# A minibinder against a bacterial response regulator

The starting design was an 85-residue minibinder that lay against a bacterial response regulator using its first helix, its third helix and the loop that followed.

Target: MKKTFTILVADRNRNIRDFLRRELSAEGYEVAVAGDGGQILAEIERENGVDLLVFDLEIPDADSSKIFEKIQRRQPPLPVVIHTFLTEESERDFSLNKGEIYIEKSGNIDLLKTAIADMLKRFYPDHPLNTGPADLAR

Starting design: MSEKELRKLFRKIRKILFEIGKEIRKEAKKRGYTKKEALKIINPVMEVVREFLEAAGIPNVDTFLVYLKSTVFPGDDYDFEEEEE

Folding the sequences together gives this model.
């Protein structure tokens, strides 16, 4: 039984992976990183697996259908935060799969942190970490 | 400043830095610059961006700079990552 949530940060840029590991670890998460599609699959398949994926769409060698298939086989399916750059043009054509949300890469890291916490509460409502002080009033 | 305004500002600055980054990478490749030498060109630019964001009262300037700098040096497949000695 896991004591903390594990977040997988999938980003091609080492400095961003290091930054997000530091920021999310300070929130109390365990953080795994992946620099390419093969590393994403390896991390998702681990037994003490990933609880949430932060996914940059620009990551190389990502076979999206394989990754999506592994995500959907999970019980519950793995929640995903798409964390990527979009232009105004690509934003028009952008769409999310079921179980995904989008947090644009921008200057406000608190938006990402809030989105992760909200997704974890939705996907794992009975997890001990989601029964904190705010839930004690029940 | 609203989150909508912050996103628009970030996208405008990123667009400019993307074009500057292309020229820096092109010139660095032409001259055979190391990552350290290329950083000497971009770091002053990033400090001007920092000063602007701080003067505008933008929170979390370090996050802006990490993400904006990744536009100039996008990933591990570029040889301009910082070297350790």
């Amino acid at each position: 039984m896991k004591k903390t949530f594990t977040i997988l940060v999938a980003d091609r840029n080492r400095n961003i992976r290091d930054f997000l590991r530091r920021e999310l670890s300070a929130e109390g998460y365990e953080v795994a990183v992946a620099g390419d599609g093969g590393q994403i699959l390896a991390e998702i398949e681990r037994e003490n697996g990933v609880d949430l994926l932060v996914f940059d769409l620009e990551i190389p060698d990502a076979d999206s259908s394989k990754i999506f298939e592994k995500i959907q086989r999970r019980q519950p399916p793995l929640p995903v935060v798409i964390h990527t750059f979009l232009t105004e043009e690509s934003e028009r054509d952008f769409s999310l799969n079921k179980g995904e949300i989008y947090i644009e890469k921008s200057g406000n890291i608190d938006l990402l942190k809030t989105a992760i916490a909200d997704m974890l509460k939705r996907f794992y409502p009975d997890h001990p970490l989601n029964t904190g002080p705010a839930d004690l009033a029940r | 400043m609203s989150e909508k305004e912050l996103r628009k500002l970030f996208r405008k600055i990123r667009k400019i830095l993307f074009e500057i980054g292309k020229e820096i990478r092109k010139e660095a490749k032409k001259r055979g610059y190391t990552k350290k030498e290329a950083l000497k060109i971009i770091n002053p630019v990033m400090e001007v961006v920092r000063e602007f964001l701080e003067a505008a009262g933008i929170p979390n300037v370090d996050t802006f700079l990490v993400y904006l700098k990744s536009t100039v040096f996008p990933g591990d497949d570029y040889d301009f990552e910082e070297e350790e000695e």

From helix 1, F10 and R14 rested on target F85, while R7 and R11 reached the target's glutamates. From helix 3, T63, F64, V66 and Y67 spread over target I16, F19, F85 and G107. The following loop met target R12, N13 and R17. All structures and outcomes here were computed, with the effect of each change inferred from how a predicted complex was rated, and nothing was measured.

## Round 1: Y67->A

Y67, on helix 3, lay against target I16, F19, H83, F85 and K105 and hydrogen-bonded to H83. With alanine there, the binder's hold was predicted to loosen greatly, and the change was dropped. No reliable complex emerged, probably because a methyl group could not fill this largely hydrophobic hollow.

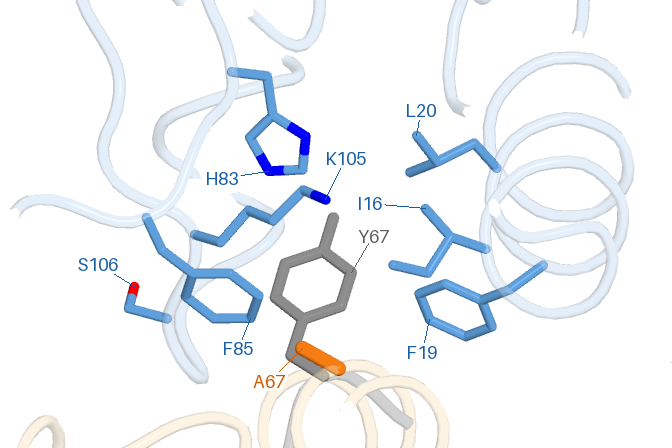
Y67->A near target I16, F19, H83 and F85, with the old side chain gray, the new one orange and target residues blue. These views use one predicted model apiece and draw its polar contacts as dashes; the discussion ignores those that don't recur across predictions.

## Round 2: R11->H, N60->E

R11 formed salt bridges with target E91 and E104, and the loop residue N60 grazed target G107 and N108. Think of this pair as neutral for predicted binding; it was not kept. H11 found no lasting partner, and E60 only brushed target G107. The binder shifted, bringing its F18 and K22 onto target F85 in place of F10, which may have offset the lost salt bridges.

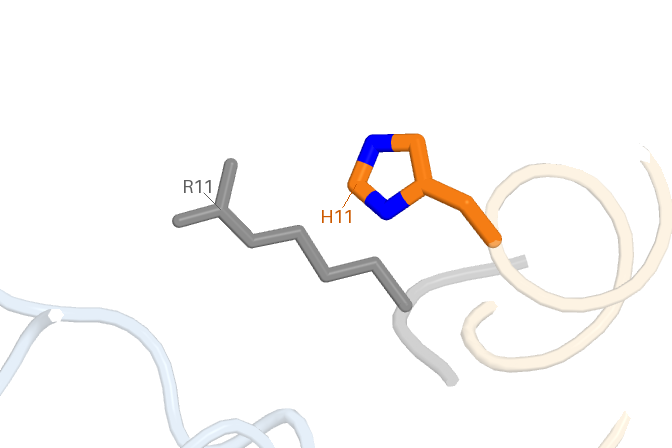
R11->H, with the old binder superposed on the new pose.

## Round 3: F10->R, F64->L

F10 sat against target F85, K105 and S106, and F64 against target G107. Relative to the starting design, the pair seemed to strongly disfavor the modelled complex and was discarded. The binder had no dependable placement. A charged arginine beside target F85 and K105 was a plausible cause, but neither change was tested alone.

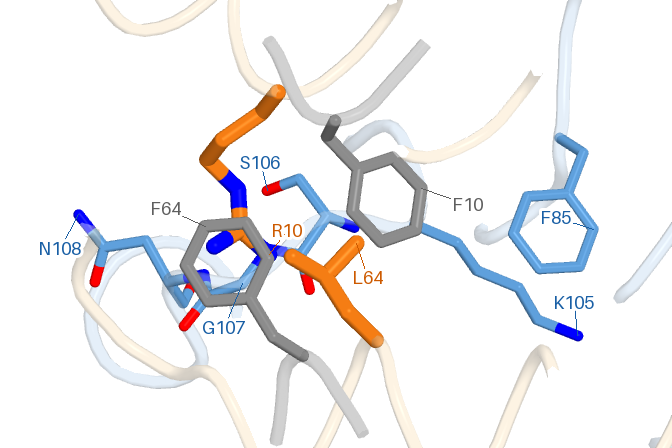
F10->R and F64->L, overlaid on the earlier pose near target F85, K105, S106 and G107.

## Round 4: F64->N

F64, on helix 3, covered target G107. Asparagine there was predicted to make the binder more potent, and this became the best design so far. N64 hydrogen-bonded to the backbone of target G107, while binder N60 settled against the same glycine and binder D76 paired with target R14. Glycine leaves its backbone accessible, which may have suited a small amide.

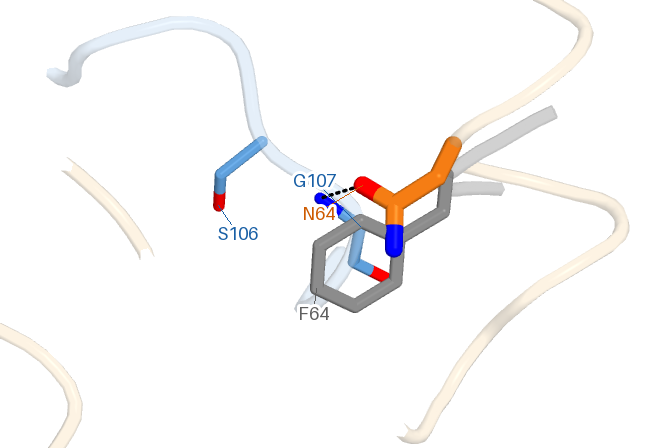
F64->N beside target S106 and G107.

## Round 5: R14->E, F73->Y, P74->R

Binder R14 paired with target E58 and leaned on target F85, while F73 and P74 made backbone hydrogen bonds to target N13. Versus the best design so far, the variant was predicted to bind far worse, with no credible pose, and was dropped. E14 could have been repelled by target E58, and R74 by target R12, but the individual effects could not be separated.

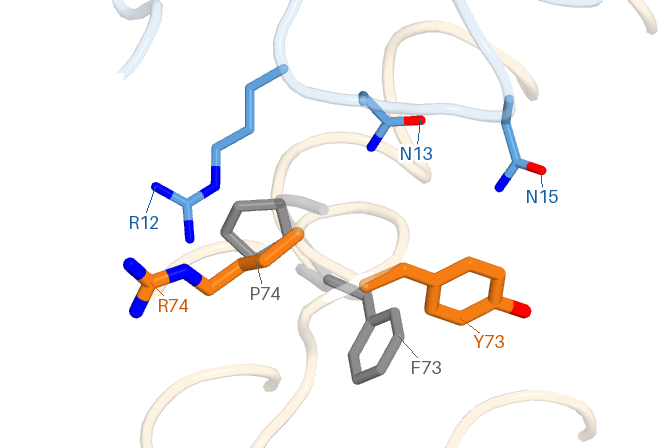
P74->R and F73->Y near target R12, N13 and N15.

## Round 6: R7->M, R11->M

Both helix 1 arginines formed salt bridges with target E104; R11 also paired with target E91 and lay along L86 and T87. With both methionines present, the predicted grip weakened sharply, and they were rejected. M7 still touched target E104, and M11 skimmed L86 and T87. Methionine is long but uncharged, so the lost pairing with this acidic patch probably mattered.

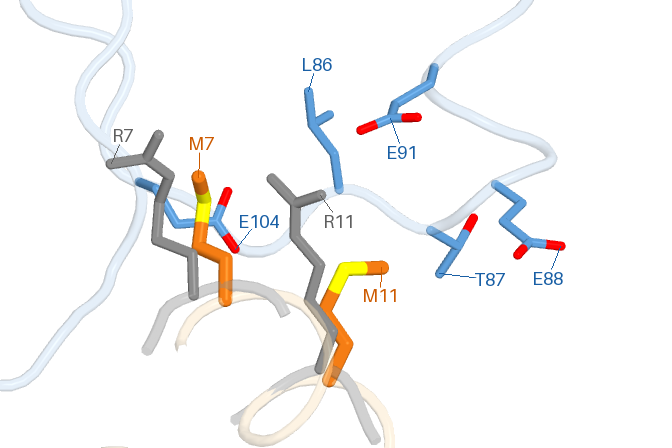
R11->M and R7->M near target L86, T87, E91 and E104.

## Round 7: Y67->I

Y67 now contacted target I16, H83, F85, K105 and S106, still hydrogen-bonding to H83. Isoleucine amounted to a neutral change in predicted binding, so tyrosine stayed. I67 touched only target F85 and K105, while binder F10 picked up target K105 and S106. A fairly bulky hydrophobic side chain apparently sufficed, even without the hydrogen bond.

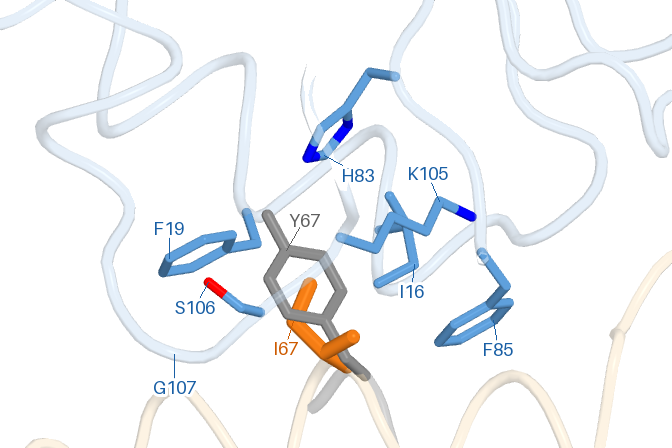
Y67->I among target I16, F19, H83, F85 and K105.

## Round 8: Y67->P

The same tyrosine, spanning target I16, H83, F85, K105 and S106, was replaced with proline. Relative to the best design so far, this appeared to disfavor the computed complex heavily, leaving no trustworthy pose, and it was discarded. Proline is small and lacks the backbone NH a helix needs, so it probably both emptied the hollow and disturbed helix 3.

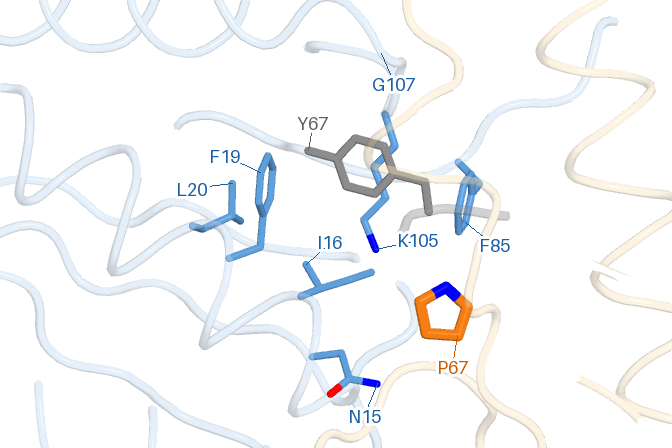
Y67->P, overlaid on the earlier pose near target I16, F19, F85 and K105.

## Round 9: T63->N, N64->D, Y67->I

T63 touched target F19 and G107, N64 bonded to the G107 backbone, and Y67 filled the hollow by target H83 and F85. Together the changes were predicted to make the binder less potent, and they were not kept. N63 hydrogen-bonded to target R22, D64 kept the backbone bond, and I67 met target F19, F85, K105 and S106. Binder N60 and V66 lost contacts, but no single culprit stood out.

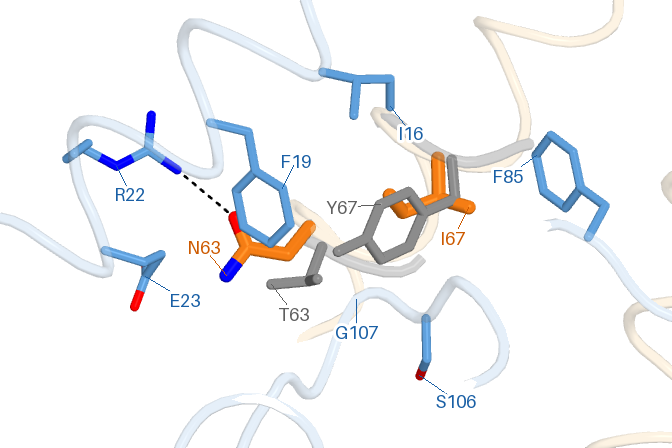
Y67->I and T63->N near target I16, F19, R22, F85 and G107.

## Round 10: T63->N, Y78->E

T63 rested on target F19 and G107, and the loop residue Y78 only grazed target R12. Versus the best design so far, the pair bound better in the prediction and was carried forward. N63 kept threonine's contacts and added a hydrogen bond to the target G107 backbone, while E78 formed a salt bridge with target R12. Binder Y67 also gained target F19 and G107. Either change could have contributed.

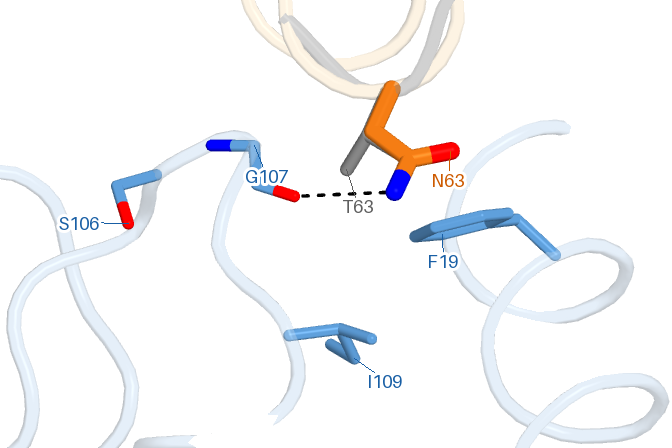
T63->N near target F19, S106, G107 and I109.

## Round 11: N63->T, D76->E

N63 touched target F19 and bonded to the G107 backbone, whereas D76 had no consistent partner in this design. With both changes present, the modelled hold loosened, so neither was retained. E76 reached target R17, but T63 lacked the backbone bond, and binder Y67 lost target G107. This hinted that N63 mattered, without isolating it.

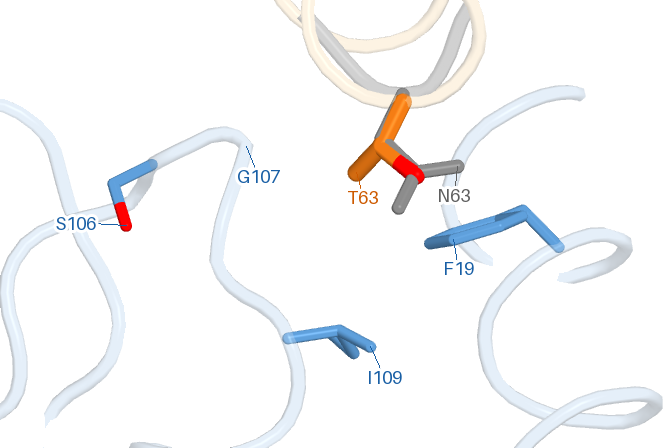
N63->T near target F19, S106, G107 and I109.

## Round 12: N64->R

N64 lay against target G107 and hydrogen-bonded to its backbone. Think of arginine as an even trade in predicted binding; asparagine remained. R64 rested on target S106 and bonded to that backbone instead, apparently an adequate substitute.

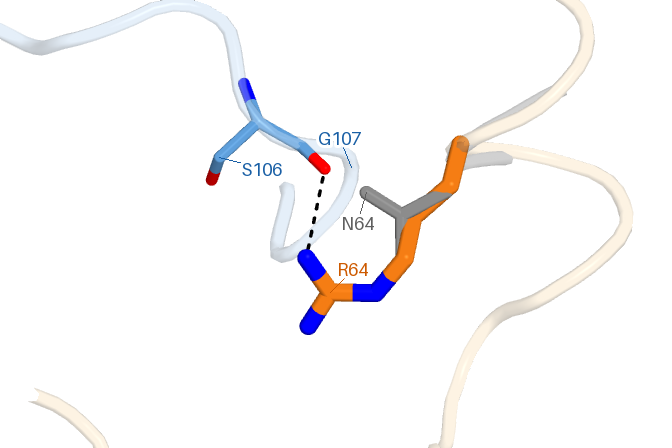
N64->R beside target S106 and G107.

## Round 13: F73->M

F73, in the loop after helix 3, bonded to target N13 through its backbone. Relative to the best design so far, methionine seemed to favor the predicted complex and was adopted. M73 made the same bond and nothing new appeared, so the contacts did not explain the gain.

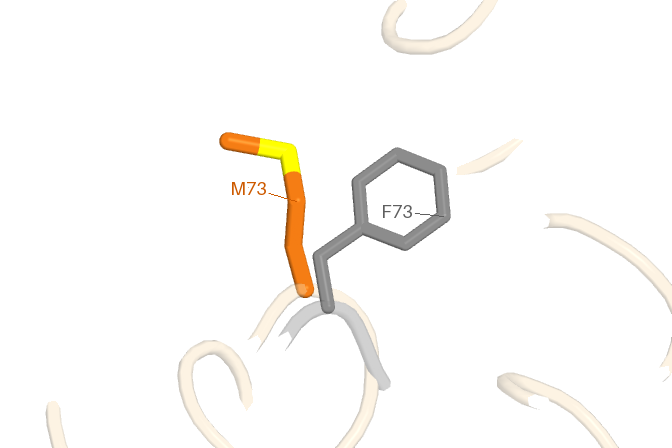
F73->M, with no target residue close enough to be drawn.

## Round 14: N64->F

N64 was still hydrogen-bonded to the target G107 backbone. Restoring phenylalanine was predicted to leave the binder about equally potent, and N64 stayed. F64 covered target S106 and G107, and binder F10 gained target K105 and S106. The advantage seen in round 4 evidently depended on context, perhaps because N63 now also bonded to that backbone.

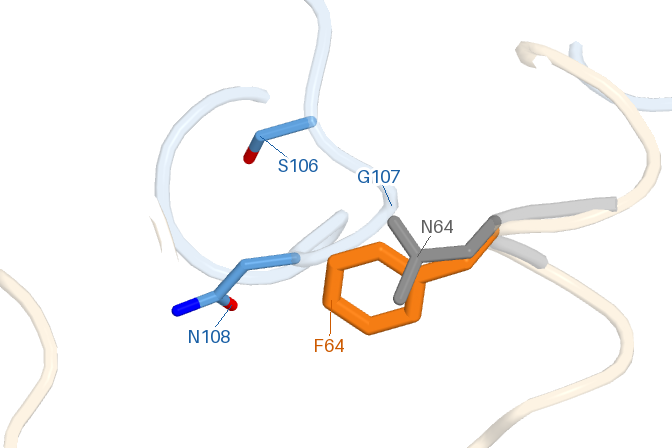
N64->F near target S106, G107 and N108.

## Round 15: L6->Q, R7->V, F80->Y

L6 on helix 1 and F80 in the tail had no persistent target contact, and R7 by now only brushed target E91 and E104. Versus the best design so far, the variant was predicted to bind better, and all three changes were kept. Q6 and Y80 stayed clear, and V7 grazed target E104. Binder F10 gained target S106 and N64 settled onto G107, but these small shifts offered no clear explanation.

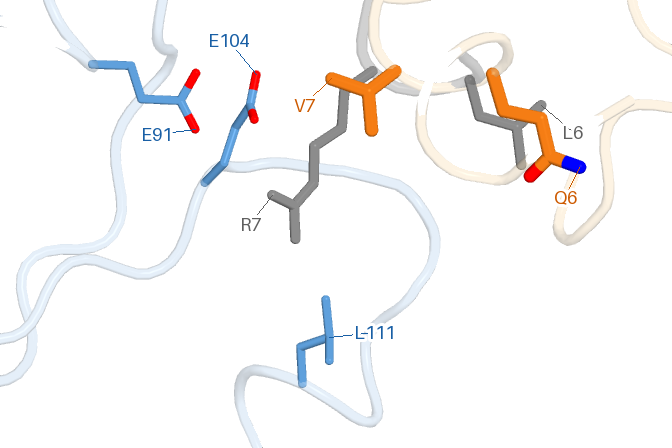
R7->V and L6->Q near target E91, E104 and L111.

## Round 16: R11->M

R11 lay on target T87 and formed salt bridges with E91 and E104. With methionine in its place, the computed hold slackened, and the change was rejected. M11 merely brushed target L86 and E104, and binder R14 lost its pairing with target E58. Losing the charge probably cost binding in this pose; the histidine tolerated in round 2 had come with a second change and a shifted pose.

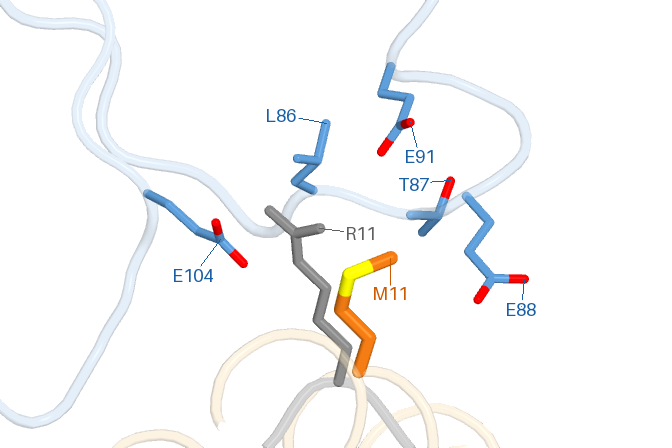
R11->M near target L86, T87, E91 and E104.

## Round 17: Y67->F

Y67 touched target I16, F19, H83, F85, K105, S106 and G107, and hydrogen-bonded to H83. Removing its hydroxyl was a neutral change for predicted binding, and tyrosine was retained. F67 kept all the packing without the hydrogen bond, suggesting that hydrophobic bulk did the work.

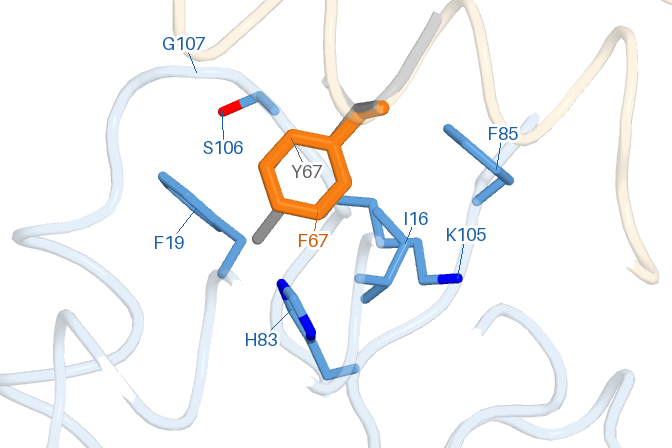
Y67->F among target I16, F19, H83, F85 and K105.

## The final design

The best design overall came from round 15 and carried L6->Q, R7->V, T63->N, F64->N, F73->M, Y78->E and F80->Y. It was predicted to bind far better than the start, with a confidently modelled interface.

Final design: MSEKEQVKLFRKIRKILFEIGKEIRKEAKKRGYTKKEALKIINPVMEVVREFLEAAGIPNVDNNLVYLKSTVMPGDDEDYEEEEE

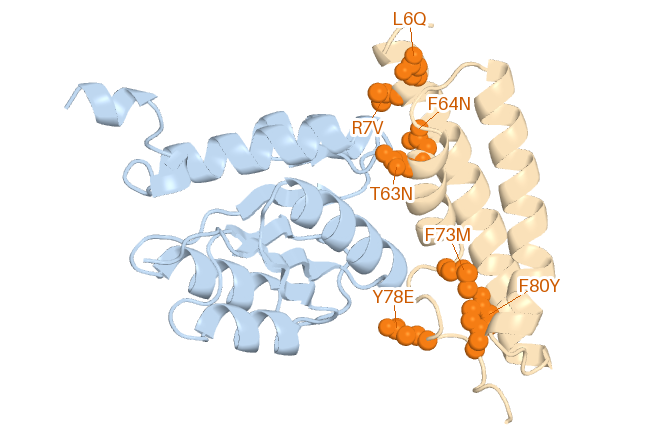
The final complex, with the target pale blue, the binder pale orange and side chains that differ from the start as orange spheres.

## What this target wants

The predictions favored a substantial hydrophobic side chain at binder position 67, in the hollow around target I16, F19 and F85. Tyrosine, phenylalanine and isoleucine all served, and F10 covered target F85 from helix 1.

Around this core, the favored designs matched the target's charges. Binder R11 met target E91 and E104, binder R14 met target E58, and the acidic D76, D77 and E78 faced target R14 and R12. Of these, only R11 was tested alone. Asparagines at binder positions 63 and 64 bonded to the target G107 backbone, although 64 also accepted arginine or phenylalanine. Methionine was preferred to phenylalanine at 73, for reasons the contacts did not reveal.

The predictions argued most clearly against alanine or proline at binder position 67 and methionine at 11. Arginine at 10 and glutamate at 14 also looked risky, though both were tried only alongside other changes.